Side-chain replacements in a minibinder against an archaeal prefoldin subunit

The target was the alpha subunit of archaeal prefoldin: MVNASPEESVEKIQQKILALQTELEEIYIRLDAIRQEEGLLQRFESEYSLAKATLQGFKDIEANEEALIPIGGGVYIKARITDVSRVLVNIGAETFVEYDNSEALKKLDEALEKIQKRRQDLAELSRKLSKRAEEIRQELVKLGEAARKG

The starting design was a minibinder of 93 residues: GYGAETAKATAMLESGEGPDDLPFFVSVTFELAKRMEVQSQVRIDELKADDSMDGGRKQALIKKYRQAKQDAKDFQKFAKALAKEHARRLAAQ

A model of the two together, with the target as the first chain:
Amino acid sequence: MVNASPEESVEKIQQKILALQTELEEIYIRLDAIRQEEGLLQRFESEYSLAKATLQGFKDIEANEEALIPIGGGVYIKARITDVSRVLVNIGAETFVEYDNSEALKKLDEALEKIQKRRQDLAELSRKLSKRAEEIRQELVKLGEAARKG
Amino acid sequence: GYGAETAKATAMLESGEGPDDLPFFVSVTFELAKRMEVQSQVRIDELKADDSMDGGRKQALIKKYRQAKQDAKDFQKFAKALAKEHARRLAAQ
């Protein structure tokens, strides 16, 4: 007698099902983390693009020159910008540093390039994990059928 | 005193091997760590409330999320130290 008993075969199938369910849940955790990071990157890309365009506009004005500042809803206020050459930057963790305009623009360009690359990398990782998850789901269906027959 | 996270941040900046675009590194990764801390706690709470899951498996998943929560907290401390040390160095120029 070289074959496992029916009870031993069902037990092995059930052990594999539990292992695959664990892997699938870990993949979903990773996919959720990817989704969270992608959302943040999209927000930061939008915000940094606006900041870059705004700072580039300062090259065309002089200090204390009147400018129109949008505050939403099609409403603008008039303002005079006292310093068009330096900006305060939130570098994260509620920490602010002062950069001159050209250095801030350089850092924004570098950040936008890295954000774009990271978004591409996340999209590729998401595709790979989704493919593995689908393979696991198909194997779980097969194992569920085998467990019923045993 | 001088913490382990501040020591790591100082060493990174002094070695020149820190991130090229520090605002991006700290802003994005710090906000991600904050979200992951909160999300990990939400998942722990959901697992504790799930009466349909095998107890051994439930505890294994809770352990993973507790570790993820702690890792996110540790990274937030590191990111804070890195940002503050960078600001200090700029002010000293």

The binder's second helix lay against the target's helical residues Leu40, Phe44, Ala111, Lys114 and Ile115, and against a strand and loop spanning Ile91 to Ala93. Its third helix also met that strand and reached the target's Glu25 to Ile29. All structures and binding changes described here were computed by a predictive model, and none was measured. Each step altered the best design so far, called the reference.

Once binder glutamate 31 was changed to methionine, predicted affinity was far lower. Glu31, in the second helix, had rested against the target's Leu40 and Phe44, whereas the variant could not be placed reliably. Methionine would ordinarily suit such nonpolar neighbours, so the contacts did not explain the loss.

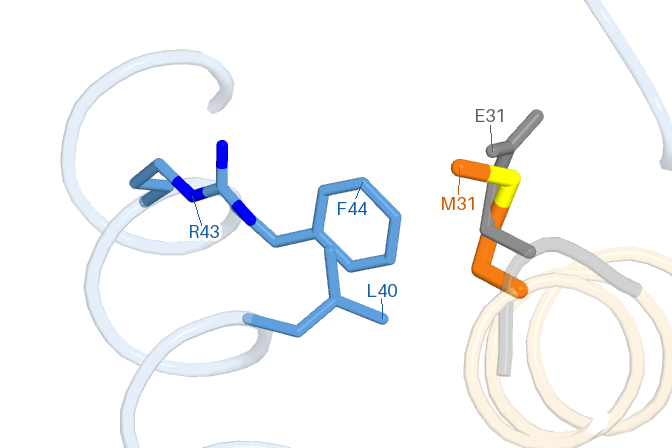
Glutamate 31 to methionine near target Leu40, Arg43 and Phe44, with the old side chain gray, the new one orange and target residues blue. The close-ups each come from a single predicted structure, whose polar contacts are dashed; the text follows the consensus of the predictions, so the two can differ.

Alanine 81 to proline, in the third helix, was assessed as a probable gain in binding. Neither residue touched the target consistently, but the pose shifted. Binder Ser27, Val28 and Phe30 gained contacts with target Ile91, Ala111 and Gly92, respectively, while contacts with target Lys107, Lys114 and Phe44 were lost. Proline tends to bend helices and may have acted by reseating the binder. This variant became the reference.

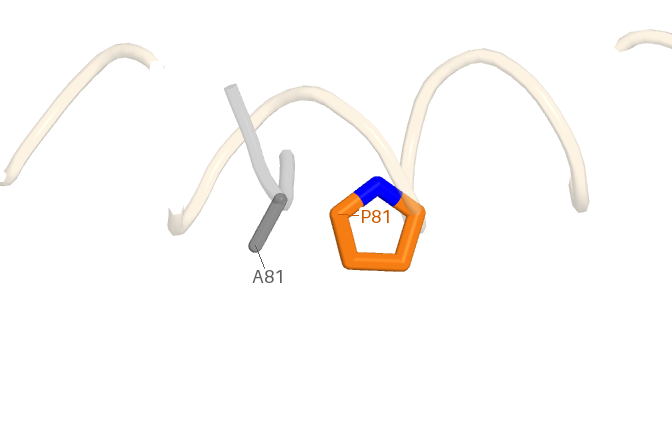
Alanine 81 to proline, with no target residue near enough to draw.

If alanine 83 was changed to methionine, the binder was expected to bind far worse. Ala83, in the third helix, had lain against the target's Ile91, and no dependable pose remained. The space beside the strand was probably too tight for a long side chain.

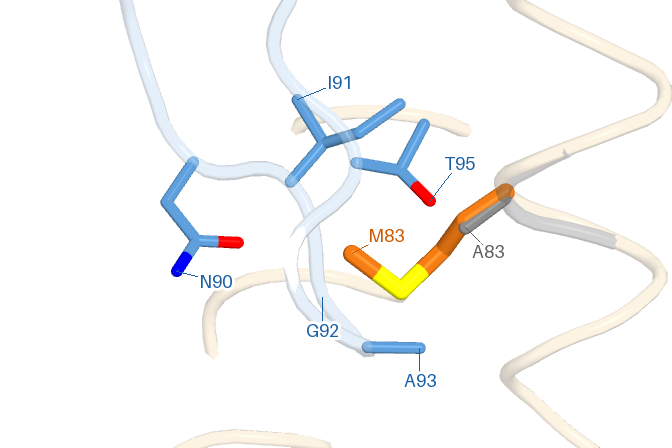
Alanine 83 to methionine, overlaid on the earlier pose beside target Ile91, Ala93 and Thr95.

Three replacements were made together: phenylalanine 24 to asparagine, leucine 32 to asparagine and alanine 83 to histidine. The predicted outcome was a steep decline, with no convincing pose. Binder Phe24 had covered target Lys107, Leu108 and Ala111, and binder Leu32 had met target Leu40 and Phe44. Lost hydrophobic contact or crowding at position 83 could each have contributed.

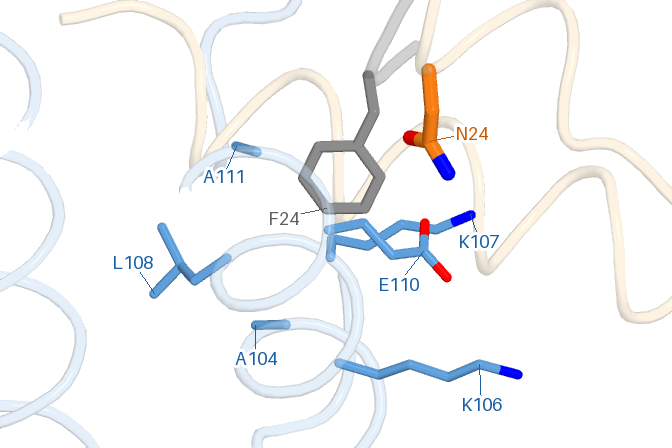
Phenylalanine 24 to asparagine, overlaid on the earlier pose near target Lys107, Leu108 and Ala111.

Taken alone, proline 23 to glutamate was predicted to bind about as tightly as the reference. Early in the second helix, the proline had only grazed the target's Ile91 and Tyr99. The glutamate rested on Ile91, hydrogen-bonded to Tyr99 and formed a salt bridge with target Lys107. The pose shifted, however, and lost contacts elsewhere may have offset these gains. The replacement was not kept.

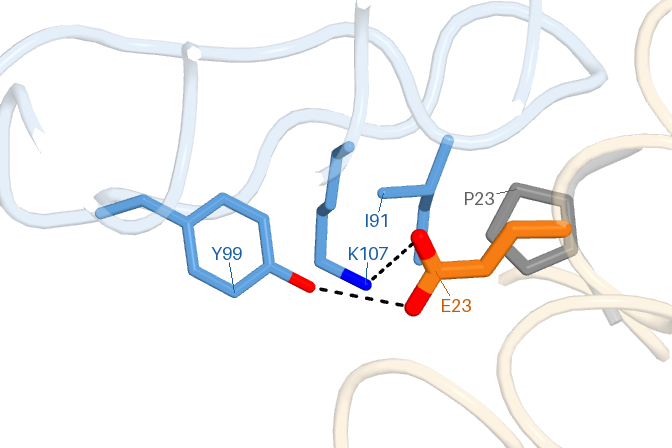
Proline 23 to glutamate near target Ile91, Tyr99 and Lys107, with the old binder overlaid on the new pose.

When arginine 35 to methionine was compared with the reference, predicted binding strongly favored the reference. Arg35, in the second helix, had lain across the target's Leu40 and Phe44 and paired with its Glu47. The variant had no reliable placement, suggesting that this pose depended on the charge pair.

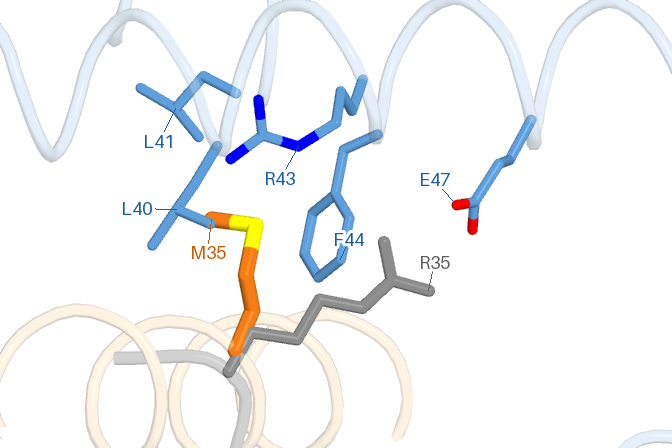
Arginine 35 to methionine, overlaid on the earlier pose near target Leu40, Phe44 and Glu47.

With arginine 57 changed to lysine, computed affinity was lower. From the third helix, the arginine had contacted the target's Tyr28 and formed a salt bridge with its Glu25. Lysine merely brushed Tyr28, and binder Leu32 lost target Leu40 and Phe44. Charge alone apparently could not substitute for arginine's reach and broad guanidinium group.

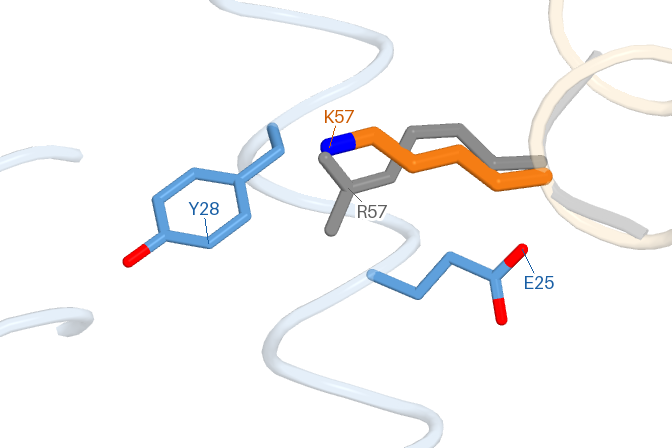
Arginine 57 to lysine near target Glu25 and Tyr28.

The combination of phenylalanine 30 to leucine, alanine 60 to glycine and leucine 61 to isoleucine was judged likely to bind far worse. The pose was different. Position 30 lost the target's Gly92 and Ala93, position 60 lost its Ile29, and position 61 moved from its Ile29 and Asp32 to Glu25. Smaller or differently branched side chains may have fitted poorly, though none was tested separately.

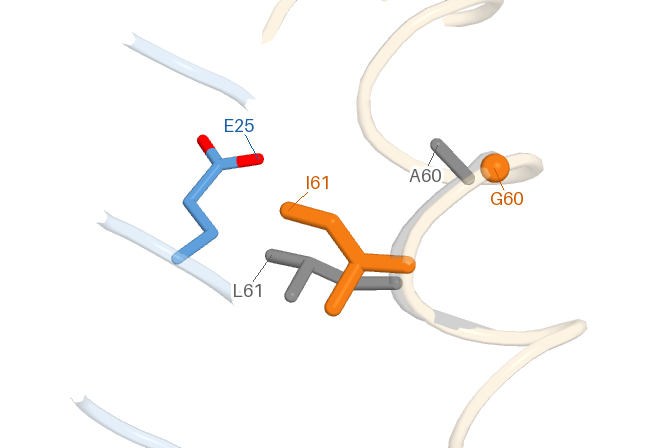
Leucine 61 to isoleucine and alanine 60 to glycine near target Glu25, with the old binder overlaid on the new pose.

If glycine 18 was changed to asparagine, the binder was expected to bind about equally well. This loop position made no lasting target contact in either form, and the reference stood.

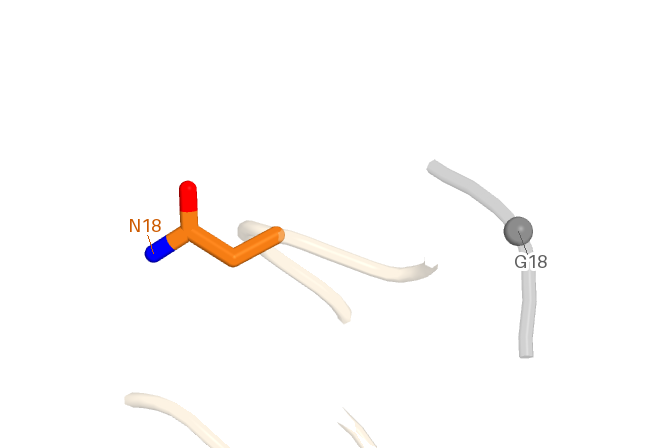
Glycine 18 to asparagine, with the old binder overlaid on the new pose and no target residue near enough to draw.

The next step combined proline 23 to glutamate, valine 38 to alanine and alanine 79 to leucine. The predicted outcome was a large improvement. Glu23 again met the target's Ile91 and Lys107, position 38 stayed clear of the target, and Leu79 lightly touched its Ala93. The pose shifted, with binder Asp20 and Asp21 forming salt bridges to target Lys107 and Lys114, respectively. Since Glu23 alone had been neutral, the gain presumably required at least one of the other replacements. All three entered the reference.

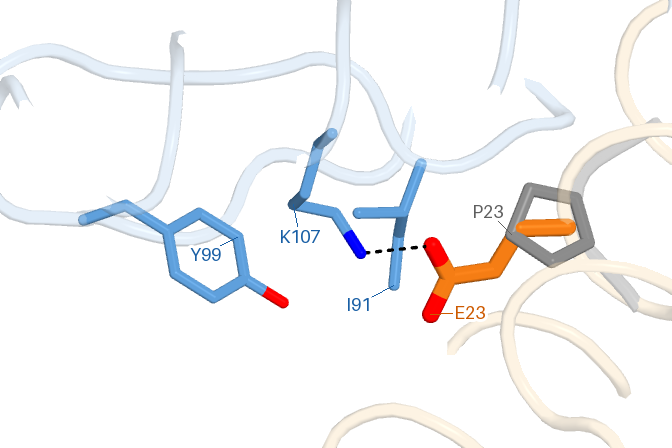
Proline 23 to glutamate near target Ile91, Tyr99 and Lys107, with the old binder overlaid on the new pose.

On its own, glutamate 23 to aspartate appeared likely to bind as tightly as the reference. The shorter acid preserved both the contact with target Ile91 and the salt bridge to Lys107, so either length seemed adequate. Glutamate was retained.

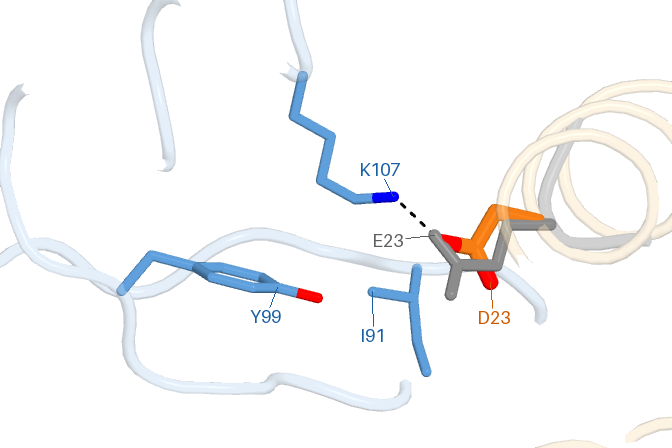
Glutamate 23 to aspartate near target Ile91, Tyr99 and Lys107.

Between lysine 80 to glycine and the reference, the predicted advantage lay heavily with the reference. Lys80, in the third helix, had paired with the target's loop residue Glu94, whereas glycine scarcely reached Ala93 and Thr95. Binder Lys34 also lost its bridge to Glu94, and binder Phe24 left target Arg118. Glycine may have loosened the helix as well as removing a side chain.

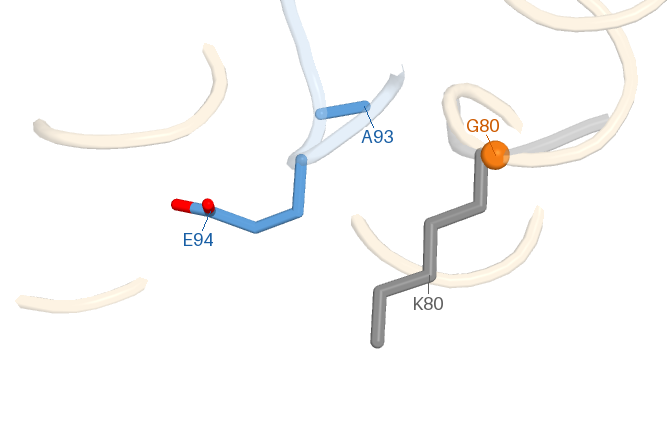
Lysine 80 to glycine near target Ala93 and Glu94.

Once lysine 80 was changed to arginine, predicted affinity was essentially unchanged, and lysine was kept. Arginine only skimmed target Ala93, Glu94 and Thr95, without the salt bridge. That bridge therefore seemed dispensable, provided a long, basic, helix-compatible residue remained.

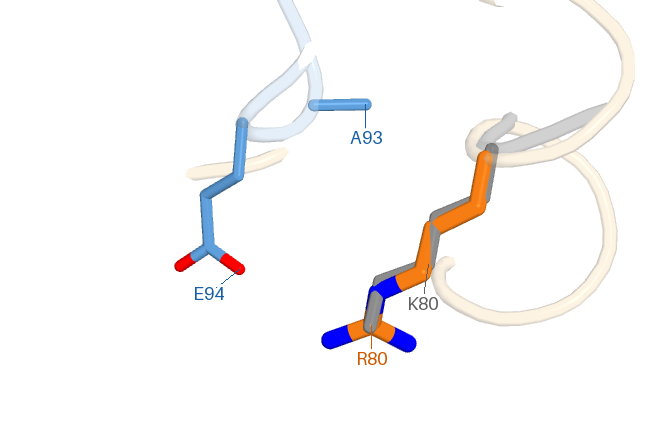
Lysine 80 to arginine near target Ala93 and Glu94.

Aspartate 21 to alanine, phenylalanine 24 to histidine and phenylalanine 30 to methionine together gave what was probably a far worse binder. Asp21 had paired with target Lys114, Phe24 had nestled among target Leu41, Lys114, Ile115 and Arg118, and Phe30 had covered target Ala93 and Glu94. No trustworthy pose survived, plausibly because a charge pair and two phenyl rings were lost at once.

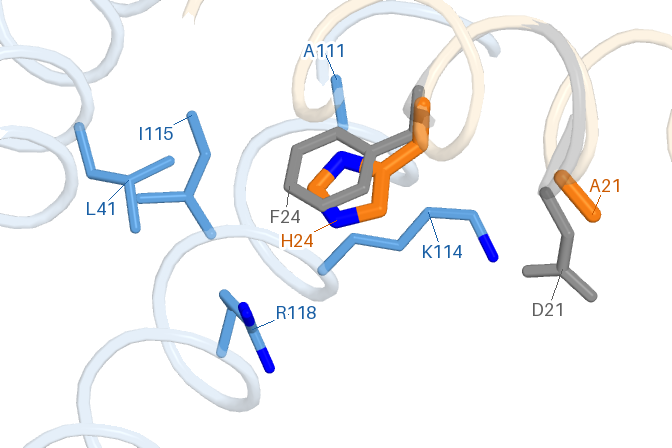
Phenylalanine 24 to histidine and aspartate 21 to alanine, overlaid on the earlier pose near target Leu41, Lys114, Ile115 and Arg118.

If arginine 35 was changed to methionine in the current reference, the binder was expected to bind better. Arg35 now hydrogen-bonded to the target's Gln36 and no longer paired with Glu47, and methionine lightly touched Gln36 and Leu40. With no salt bridge to lose, the previously damaging replacement was apparently affordable, although such faint contacts did not explain the gain. It was carried forward.

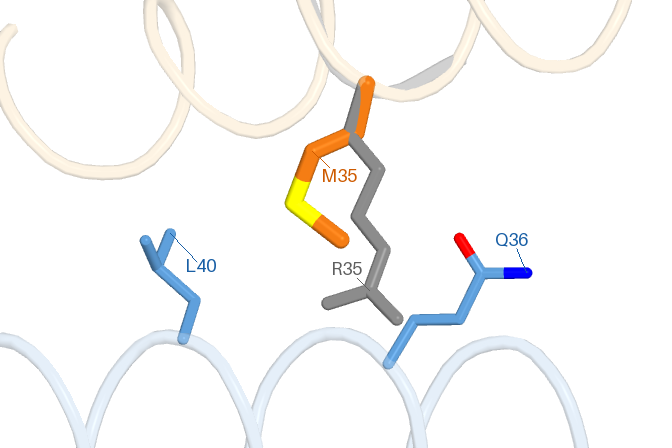
Arginine 35 to methionine near target Gln36 and Leu40.

Another step introduced arginine 57 to lysine, glutamine 59 to glutamate and alanine 83 to methionine. Predicted binding declined sharply. Positions 57 and 59 had no stable target contact before or after, while position 83 exchanged packing against target Thr95 for a glancing contact with Ala93. Crowding there would agree with the earlier result, but was not isolated here.

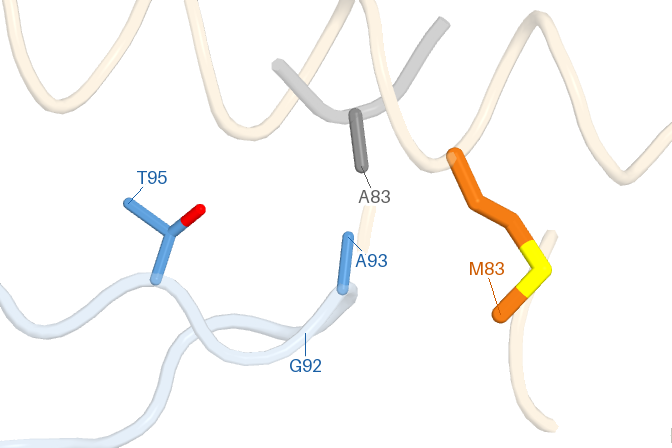
Alanine 83 to methionine near target Gly92, Ala93 and Thr95.

Taken together, aspartate 20 to proline, glutamate 23 to tyrosine and leucine 79 to phenylalanine were predicted to bind far less tightly than the reference. Both acids had paired with the target's Lys107, and Leu79 had just reached its Ala93. The variant could not be positioned with confidence. Lost charge pairing or added bulk may have been responsible.

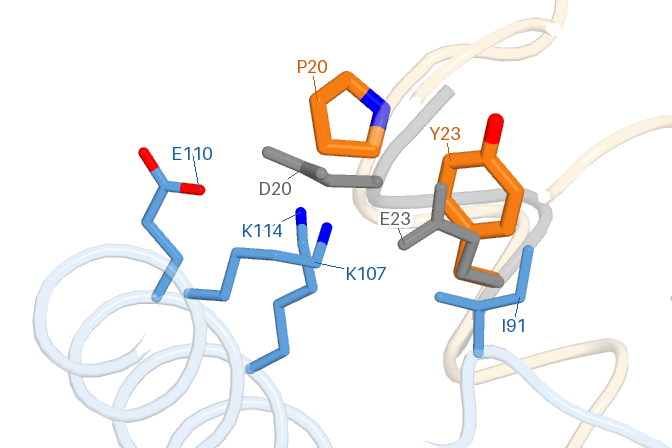
Glutamate 23 to tyrosine and aspartate 20 to proline, overlaid on the earlier pose near target Ile91, Lys107, Glu110 and Lys114.

The best design overall carried Glu23, Met35, Ala38, Leu79 and Pro81. It had a confidently modelled interface and was predicted to bind far better than the start: GYGAETAKATAMLESGEGPDDLEFFVSVTFELAKMMEAQSQVRIDELKADDSMDGGRKQALIKKYRQAKQDAKDFQKFLKPLAKEHARRLAAQ

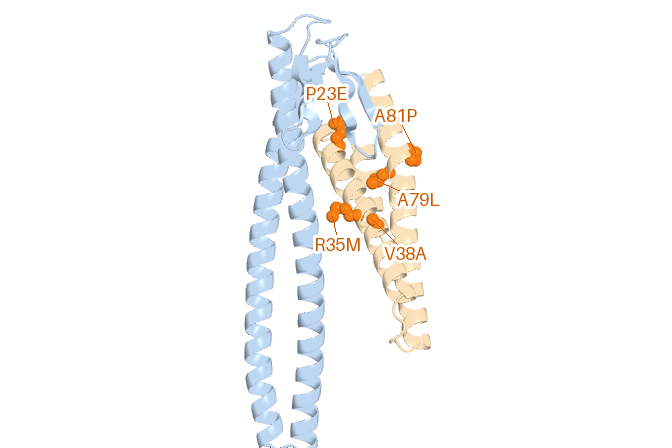
The final complex, with the target pale blue, the binder pale orange and side chains that differ from the start as orange spheres.

The predictions favored a binder whose second helix combined acidic and hydrophobic side chains. Acids at binder positions 20, 21 and 23 complemented target Lys107 and Lys114, with either acid serving at 23. Binder Phe24 covered the patch around target Leu41 and Ile115, Phe30 the loop at Ala93, and Leu32 the surface at Leu40, although these were altered only in combinations. Glutamate was preferred to methionine at binder position 31, which finally lay against target Leu40 and Phe44 and paired with target Arg43. Methionine was favored at 35 only after the pose had moved.

In the third helix, the predictions favored proline at 81, a small residue at 83 against the target's strand, and lysine or arginine at 80 near target Glu94. They argued against bulk at 83, glycine at 80, and combinations that stripped the binder of its interface phenylalanines or acids.